The target was the sulfurtransferase-like selenium metabolism protein YedF from Planctomycetota: MKTIILLNQDQMGHGDQTLGQKILGTFLRKIIVIQDLDAILFYNTGTRLLDRSSALLGELSALEERGVELLPCGTCVEALGVDLAVGRLSDMDTIVRELERAEKVITL

The starting design was a minibinder of 76 residues: SMNLNLSEEDAEELIEILEYFKKNPPQYRDPDFLGMFFRGFIESEEDAERLARMYSKDPDAALAFLERRLEEVRAS

Backbone model:
């Protein structure tokens, strides 16, 4: 089963950003047990999670080391001035194709 | 009945997160998402899915259940 996660912001939920980011960090550390996770797609402000200054680089790097592809939209990276520390530049066409091919898509 | 085998720390964290989810968009009530999320805390896939369905239908009941488990862990 091919599972893909879509992150369109740099936290879970809406509200207190500190708590929303803490919960996202917990989720990323716990998600490692999902055998079928193929990729995480980053769009909009979610691309900031891959920036050199991101508090969640440790969690994301661990997922990448285990073979999870971290695919930020290149248009968003450029528009927001993200200095990528992890992941591999992607584009909207690739992101749409990954979403089309996925058996399960989880939007956070 | 479910035996979640949660440490005190994990039970406290899970309750905090589920209170946050209760205040947020309906996607955090989706039993497929919750089942995946709970697998990070709960070794038994069956118990993780059962808790996910419980929370999806009645968050307050699931939180009360978890609060009782936390009290039991603290008392032991």
């Amino acid at each position: 089963m091919k599972t893909i996660i879509l992150l369109n912001q740099d936290q879970m939920g809406h509200g207190d950003q500190t708590l929303g980011q803490k919960i996202l960090g917990t989720f990323l550390r716990k998600i490692i047990v999902i055998q079928d996770l193929d990729a995480i797609l980053f769009y909009n402000t979610g691309t900031r999670l891959l920036d050199r200054s991101s508090a969640l680089l440790g969690e994301l790097s661990a997922l990448e080391e285990r073979g999870v592809e971290l695919l930020p939209c290149g248009t968003c990276v450029e528009a927001l001035g993200v200095d990528l520390a992890v992941g591999r530049l992607s584009d909207m066409d690739t992101i749409v194709r990954e979403l089309e091919r996925a058996e399960k898509v989880i939007t956070l | 009945s479910m035996n979640l085998n949660l440490s005190e720390e994990d039970a406290e964290e899970l309750i905090e997160i589920l209170e946050y989810f209760k205040k947020n968009p309906p996607q955090y009530r989706d039993p497929d998402f919750l089942g995946m999320f709970f697998r990070g805390f709960i070794e038994s896939e069956e118990d993780a899915e059962r808790l996910a369905r419980m929370y999806s239908k009645d968050p307050d009941a699931a939180l009360a259940f978890l609060e009782r488990r936390l009290e039991e862990v603290r008392a032991s």

The site combined a helical stretch of the target, including Lys22, Ile23, Thr26, Phe27 and Lys30, with a loop carrying Met12, Gly13 and His14 and a strand carrying Ile106, Thr107 and Leu108. The binder met it with two helices and the loop between them. Every structure and binding outcome here was a prediction from a modeled interface, not a measurement. Each step was made on the running best, initially the starting design.

## Step 1: F37L

Phe37, in the binder's second helix, rested against target Phe27. Per the model, F37L probably left recognition of the target intact, and the running best stood. Leucine reached the same ring, suggesting that this contact did not require an aromatic partner.

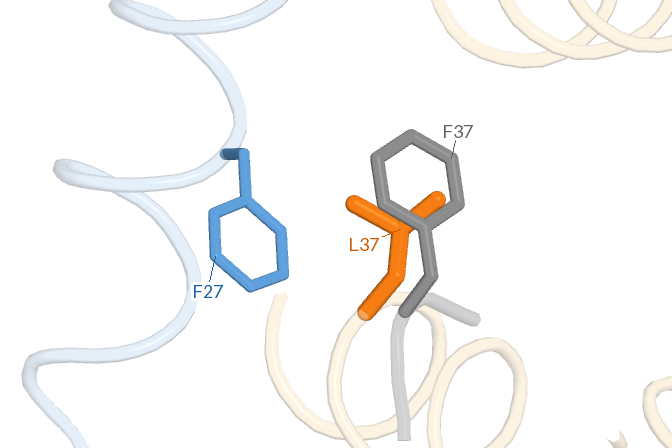
F37L beside target Phe27, with the old side chain gray, the new one orange and the target blue. Dashes in these pictures mark polar contacts in a single prediction; the description keeps to bonds found in a majority of the models.

## Step 2: E13L

Glu13, in the binder's first helix, hydrogen-bonded to target Thr26. With E13L, engagement was predicted to be preserved, and the change was not kept. Leucine only grazed Thr26; binder Ile17 lost that residue, while binder Arg39 gained target Ile34. The hydrogen bond appeared dispensable.

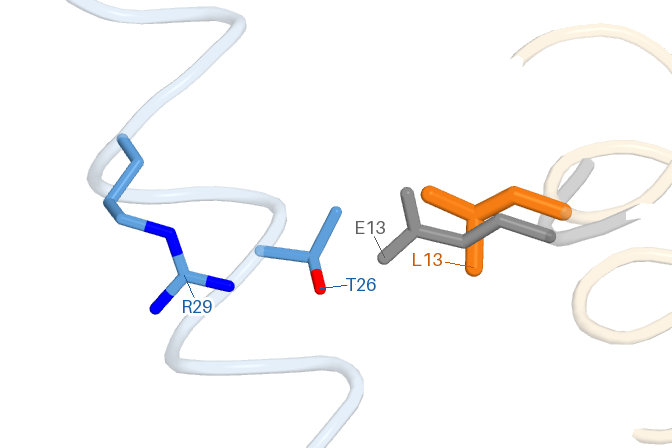
E13L with target Thr26 and Arg29.

## Step 3: E16I

Binder Glu16, a turn further along, formed a salt bridge with target Lys22. It seemed that E16I left predicted affinity about where it was. Isoleucine found no lasting partner, so the charge pair probably contributed little net benefit, as is common for exposed salt bridges.

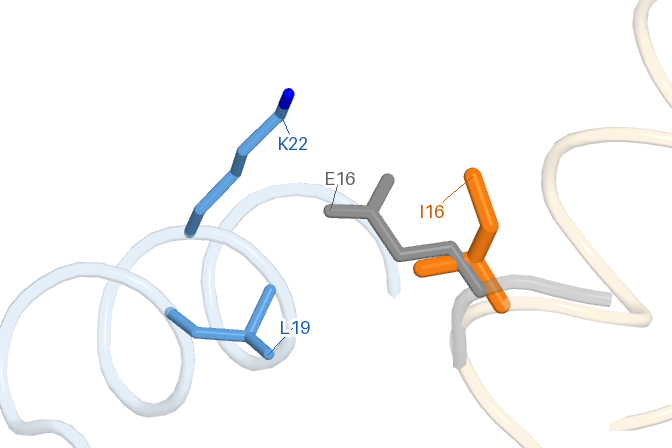
E16I with target Leu19 and Lys22.

## Step 4: E16Q, F21W and R39N

In the binder, Glu16 paired with target Lys22, Phe21 lay against target Met12 and Ile23, and Arg39 brushed target Val33. Together, E16Q, F21W and R39N decreased modeled affinity and were discarded. The variant could not be placed reliably. The larger tryptophan may have crowded the interface, but its effect was not isolated.

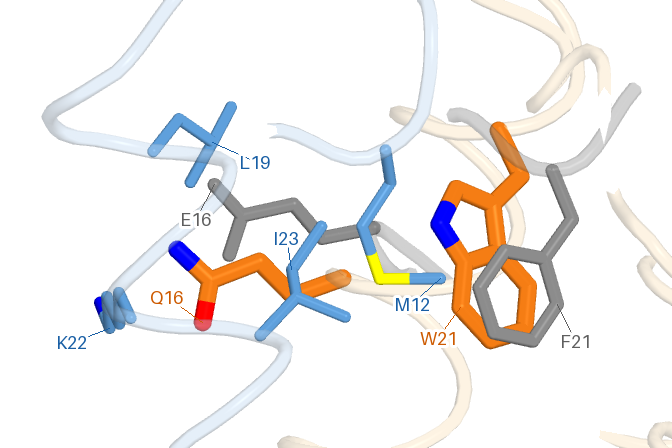
F21W and E16Q with target Met12, Leu19, Lys22 and Ile23.

## Step 5: N24S

Asn24, in the binder's loop, touched target Gly13 and hydrogen-bonded to the backbone of target His14. The N24S variant, built from the running best, was predicted to be neither stronger nor weaker. Serine kept both interactions. Binder Tyr20 gained target Gln11 and His14, binder Tyr28 reached target Leu108, and binder Ile17 lost target Thr26, apparently to no net advantage.

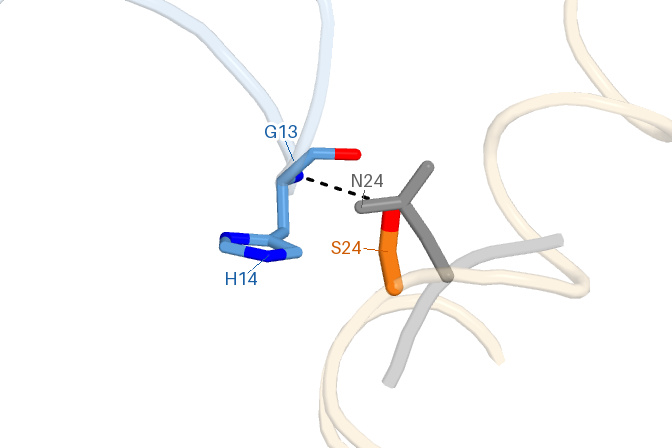
N24S with target Gly13 and His14.

## Step 6: Y20N, Y28F and G40Q

Binder Tyr20 lay across target Met12, Gly13, Leu19, Gly20 and Ile23 and hydrogen-bonded to the Met12 backbone. Binder Tyr28 covered target Met12 and Gly13, bonding to the latter's backbone, while binder Gly40 skimmed target Lys30 and Val33. Weaker binding was computed for Y20N, Y28F and G40Q together. No dependable arrangement emerged. The loss of both tyrosines was a plausible cause, though added bulk at position 40 could also have mattered.

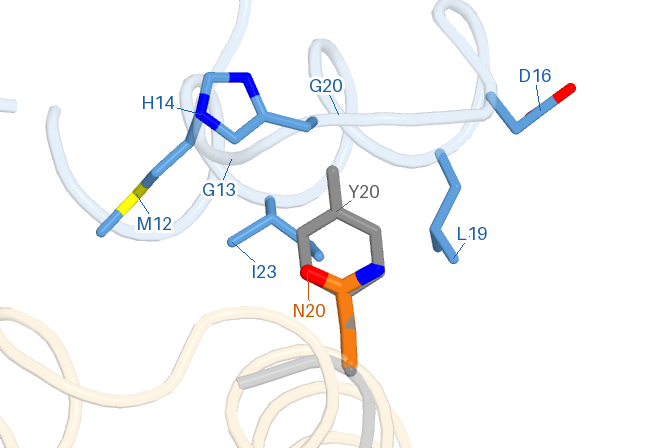
Y20N with target Met12, Gly13, Leu19, Gly20 and Ile23.

## Step 7: Y20I, F37I and R39A

Binder Tyr20 spanned the target's loop and helix, while binder Phe37 met target Phe27 and binder Arg39 lightly touched target Val33. Per the model, Y20I, F37I and R39A together probably impaired recognition. The new contacts were uncertain. Isoleucine lacks tyrosine's reach and hydroxyl, but the blame could not be assigned to one change.

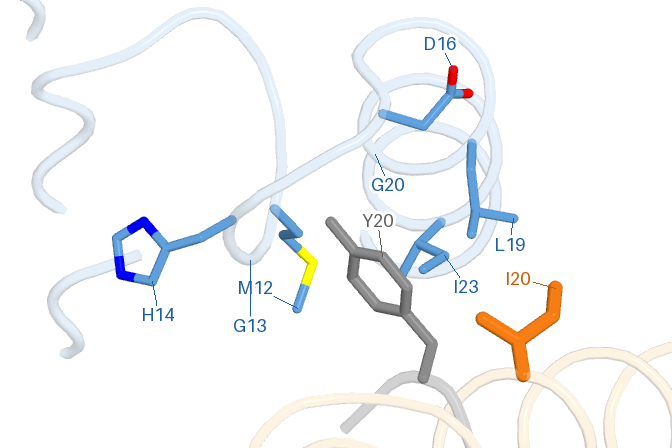
Y20I with target Met12, Gly13, Leu19, Gly20 and Ile23.

## Step 8: N24H

Binder Asn24 held the target loop at Gly13 and His14. When the binder took on N24H, its predicted engagement was preserved. Histidine retained both interactions and also leaned against target His14, an extra contact that seemed to bring little.

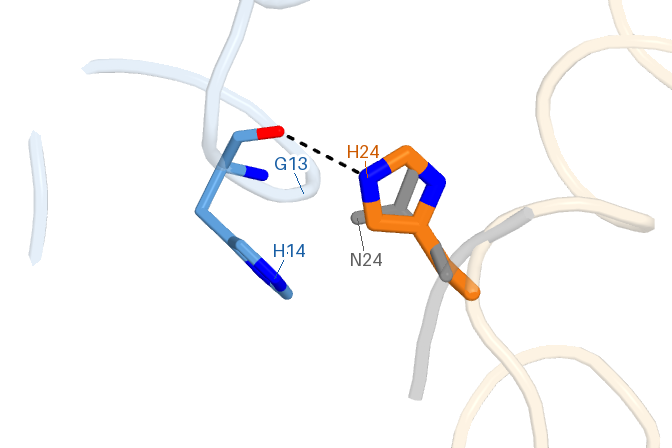
N24H with target Gly13 and His14.

## Step 9: G40T

Gly40, in the binder's second helix, made only glancing contact with target Lys30 and Val33. G40T seemed to leave computed affinity where it was, and the starting design remained the running best. The variant's placement was unreliable, however, so it stayed doubtful whether threonine fitted.

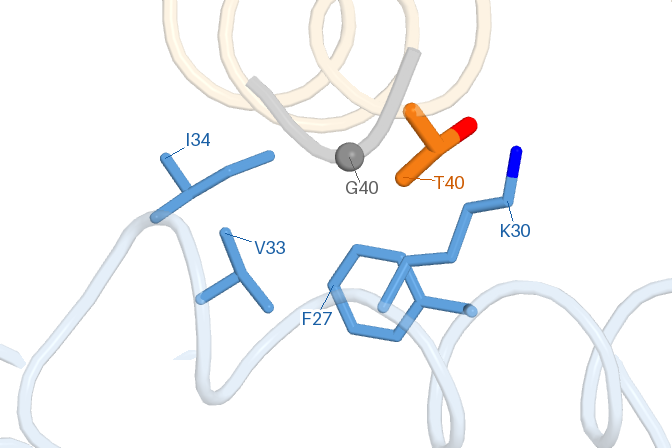
G40T with target Phe27, Lys30, Val33 and Ile34.

## Step 10: F37V

Binder Phe37 set its ring against target Phe27. The F37V change increased predicted affinity and entered the running best. Valine kept that contact. In the binder's first helix, Glu16 settled against target Lys22 and Ile23, Glu13 lost its hydrogen bond to target Thr26, and Phe21 left target Ile23. Since leucine had been neutral, a still smaller side chain may have been needed to let the helices reseat.

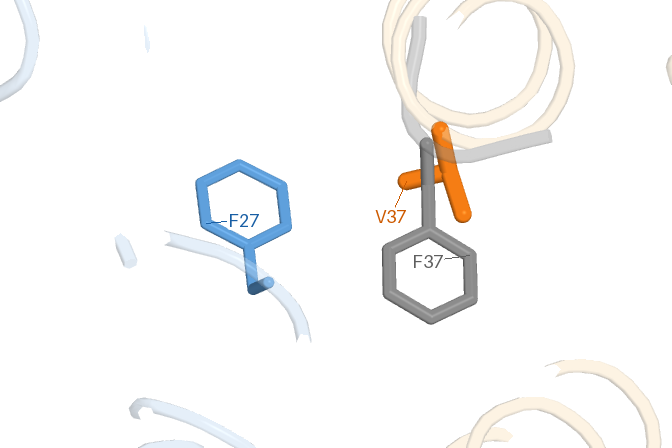
F37V with target Phe27.

## Step 11: Y20L, D32W and F41G

Binder Tyr20 bridged target Met12 and Ile23, binder Asp32 just reached target Lys104, and binder Phe41 lay on target Lys30. The variant with Y20L, D32W and F41G was predicted to be much the weaker binder, and it had no trustworthy pose. Removing two aromatic contacts and placing a flexible glycine in a helix could each have hurt, as could the bulky tryptophan.

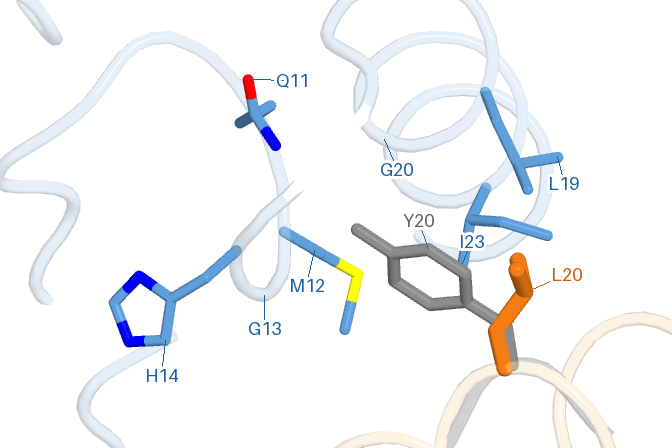
Y20L, laid onto the earlier design's pose, with target Met12, Gly13, Leu19 and Ile23.

## Step 12: E16D, Y20F and F33K

Binder Glu16 touched target Lys22 and Ile23, binder Tyr20 bonded to the target's Met12 backbone, and binder Phe33 nestled among target Phe27, Ile106 and Leu108. Far weaker binding was computed for E16D, Y20F and F33K together. The geometry was unresolved. A charge in that nonpolar patch was a likely liability, so the result did not establish what the tyrosine hydroxyl was worth.

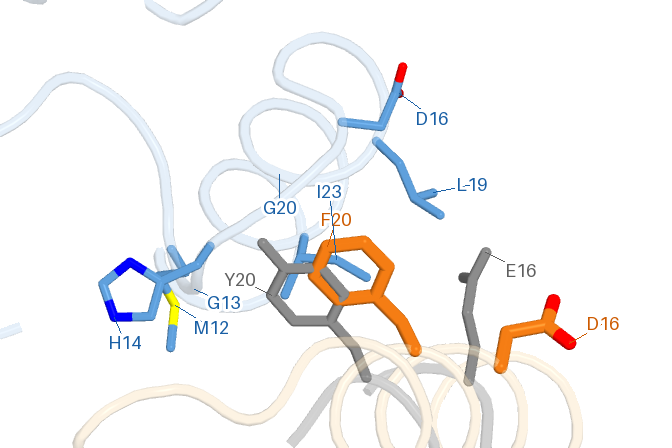
Y20F and E16D with target Met12, Gly13, His14, Leu19 and Ile23.

## Step 13: F33S

Binder Phe33 linked the target's helix, at Phe27, to its strand, at Ile106 and Leu108. Per the model, F33S alone probably impaired recognition severely. No convincing complex was obtained. A small polar serine presumably could not cover the hydrophobic surface that the ring had shielded from water.

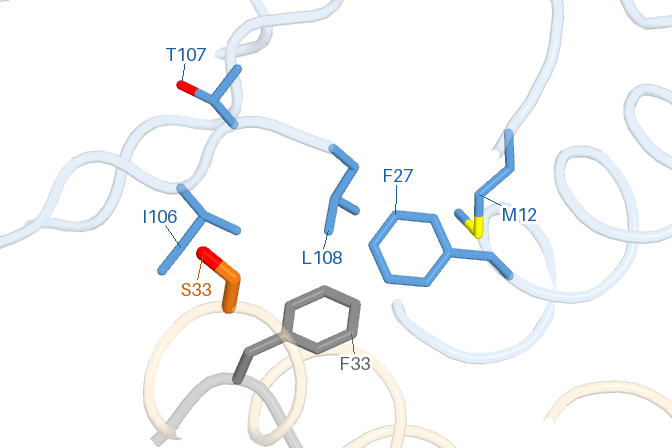
F33S with target Met12, Phe27, Ile106, Thr107 and Leu108.

## Step 14: F41W

Phe41, in the binder's second helix, rested on target Lys30. Once the binder took on F41W, its engagement was expected to be impaired. Tryptophan kept Lys30 and added target Thr26, but binder Phe33 lost target Phe27. The larger ring may have bought a peripheral contact at the expense of a central one.

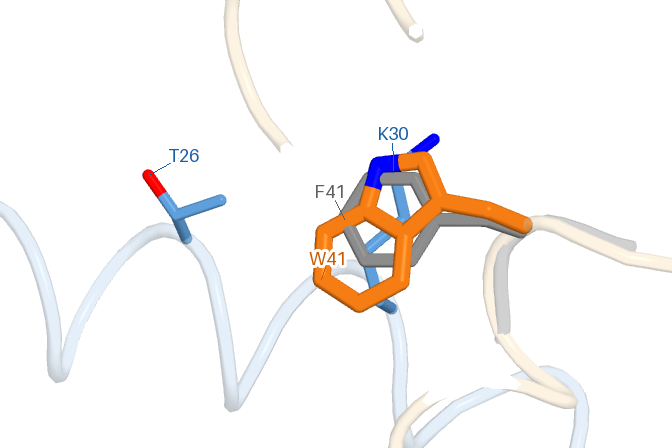
F41W with target Thr26 and Lys30.

## Step 15: E16K

Binder Glu16 lay against target Ile23 and formed a salt bridge with target Lys22. It seemed that E16K left predicted affinity far lower, and the new contacts could not be assigned. Because isoleucine had been tolerated in the starting design, repulsion between the lysines was a likelier explanation than the missing salt bridge alone.

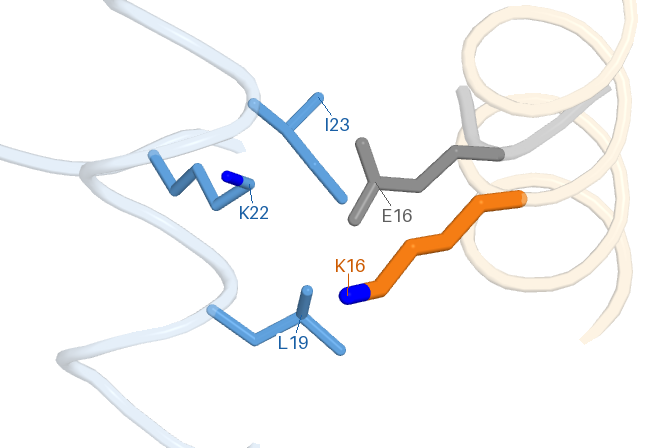
E16K with target Leu19, Lys22 and Ile23.

## Step 16: N24Q

Binder Asn24 still touched target Gly13 and bonded to the backbone of target His14. The N24Q change increased modeled affinity and joined F37V in the running best. Glutamine preserved both interactions, and binder Tyr28 gained target Leu108. That contact had also appeared with serine without benefit, so the contacts alone did not explain the improvement.

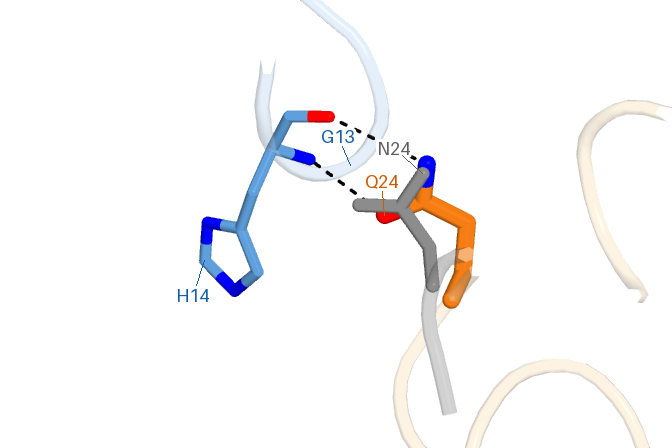
N24Q with target Gly13 and His14.

## Step 17: D30P

Asp30, in the binder's loop, had no persistent contact with the target. Built from the running best, the D30P variant was predicted to be the weaker binder. Proline also found no partner. Binder Ile17 gained target Thr26, but binder Gln27 lost its hydrogen bond to the backbone of target Thr107. Proline's restricted backbone may have reshaped the loop.

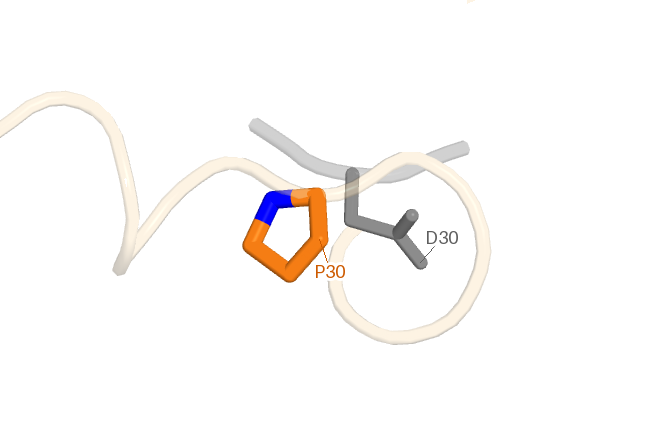
D30P, with no target residue close enough to be drawn.

## Step 18: D10Q, E13Y and Q27N

Binder Asp10 and Glu13 formed salt bridges with target Lys30 and Arg29, respectively, and Glu13 also touched target Thr26. Binder Gln27 bonded to the target's Thr107 backbone. Far tighter binding was computed for D10Q, E13Y and Q27N together, and all three were carried forward.

In the binder, Gln10 had no stable partner, Tyr13 lay along target Lys22 and Thr26, and Asn27 kept the backbone bond. Binder Phe21 regained target Ile23, binder Asp32 formed a salt bridge with target Lys104, and the backbone of binder Gly40 hydrogen-bonded to target Lys30. Binder Glu16 lost target Lys22 and Ile23. Better seating of both helices may have outweighed the lost salt bridges, though no single change could be credited.

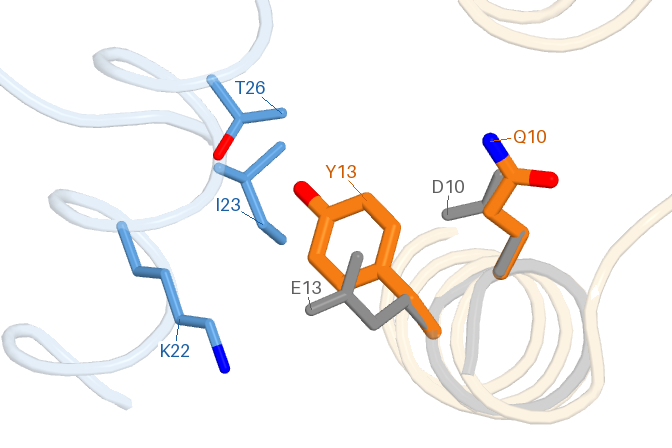
E13Y and D10Q, with the old binder laid onto the new pose, beside target Lys22, Ile23 and Thr26.

## Step 19: G40Q

Binder Gly40 now held target Lys30 through a backbone hydrogen bond. Per the model, G40Q probably impaired recognition greatly, and it was not kept. The variant could not be positioned with confidence. A long side chain may have obstructed this close approach, whereas the shorter threonine had seemed neutral in the starting design.

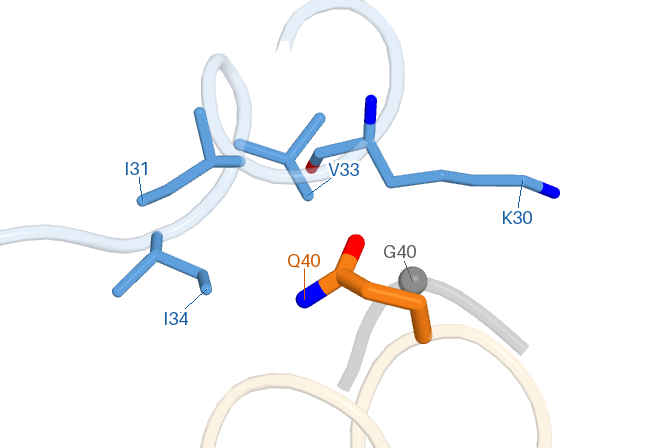
G40Q with target Lys30, Ile31, Val33 and Ile34.

## What the target favored

The best design came from step 18 and was predicted to bind far better than the start. It carried D10Q, E13Y, N24Q, Q27N and F37V: SMNLNLSEEQAEYLIEILEYFKKQPPNYRDPDFLGMVFRGFIESEEDAERLARMYSKDPDAALAFLERRLEEVRAS

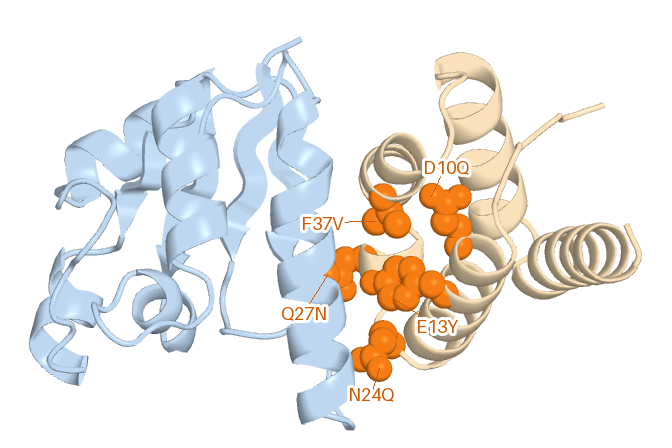
The final complex, with the target pale blue, the binder pale orange and side chains differing from the start as orange spheres.

The predictions favored hydrophobic cover for target Phe27, Ile106 and Leu108. Binder Phe33 had the clearest support, with Met36 alongside it and a compact valine preferred at position 37. The target's loop was held by binder Tyr20 and Tyr28, which combined packing with backbone hydrogen bonds, although neither was changed alone. Polar side chains at binder positions 24 and 27 also bonded to target backbone, with glutamine the best tried at 24. Binder Tyr13 and Asn27 were favored only as part of a group.

The predictions disfavored serine at binder position 33, lysine at 16, glutamine at 40, tryptophan at 41 and proline at 30, along with every combination that replaced binder Tyr20. Overall, they favored close nonpolar fit and intact backbone hydrogen bonds over extra bulk or the preservation of every salt bridge.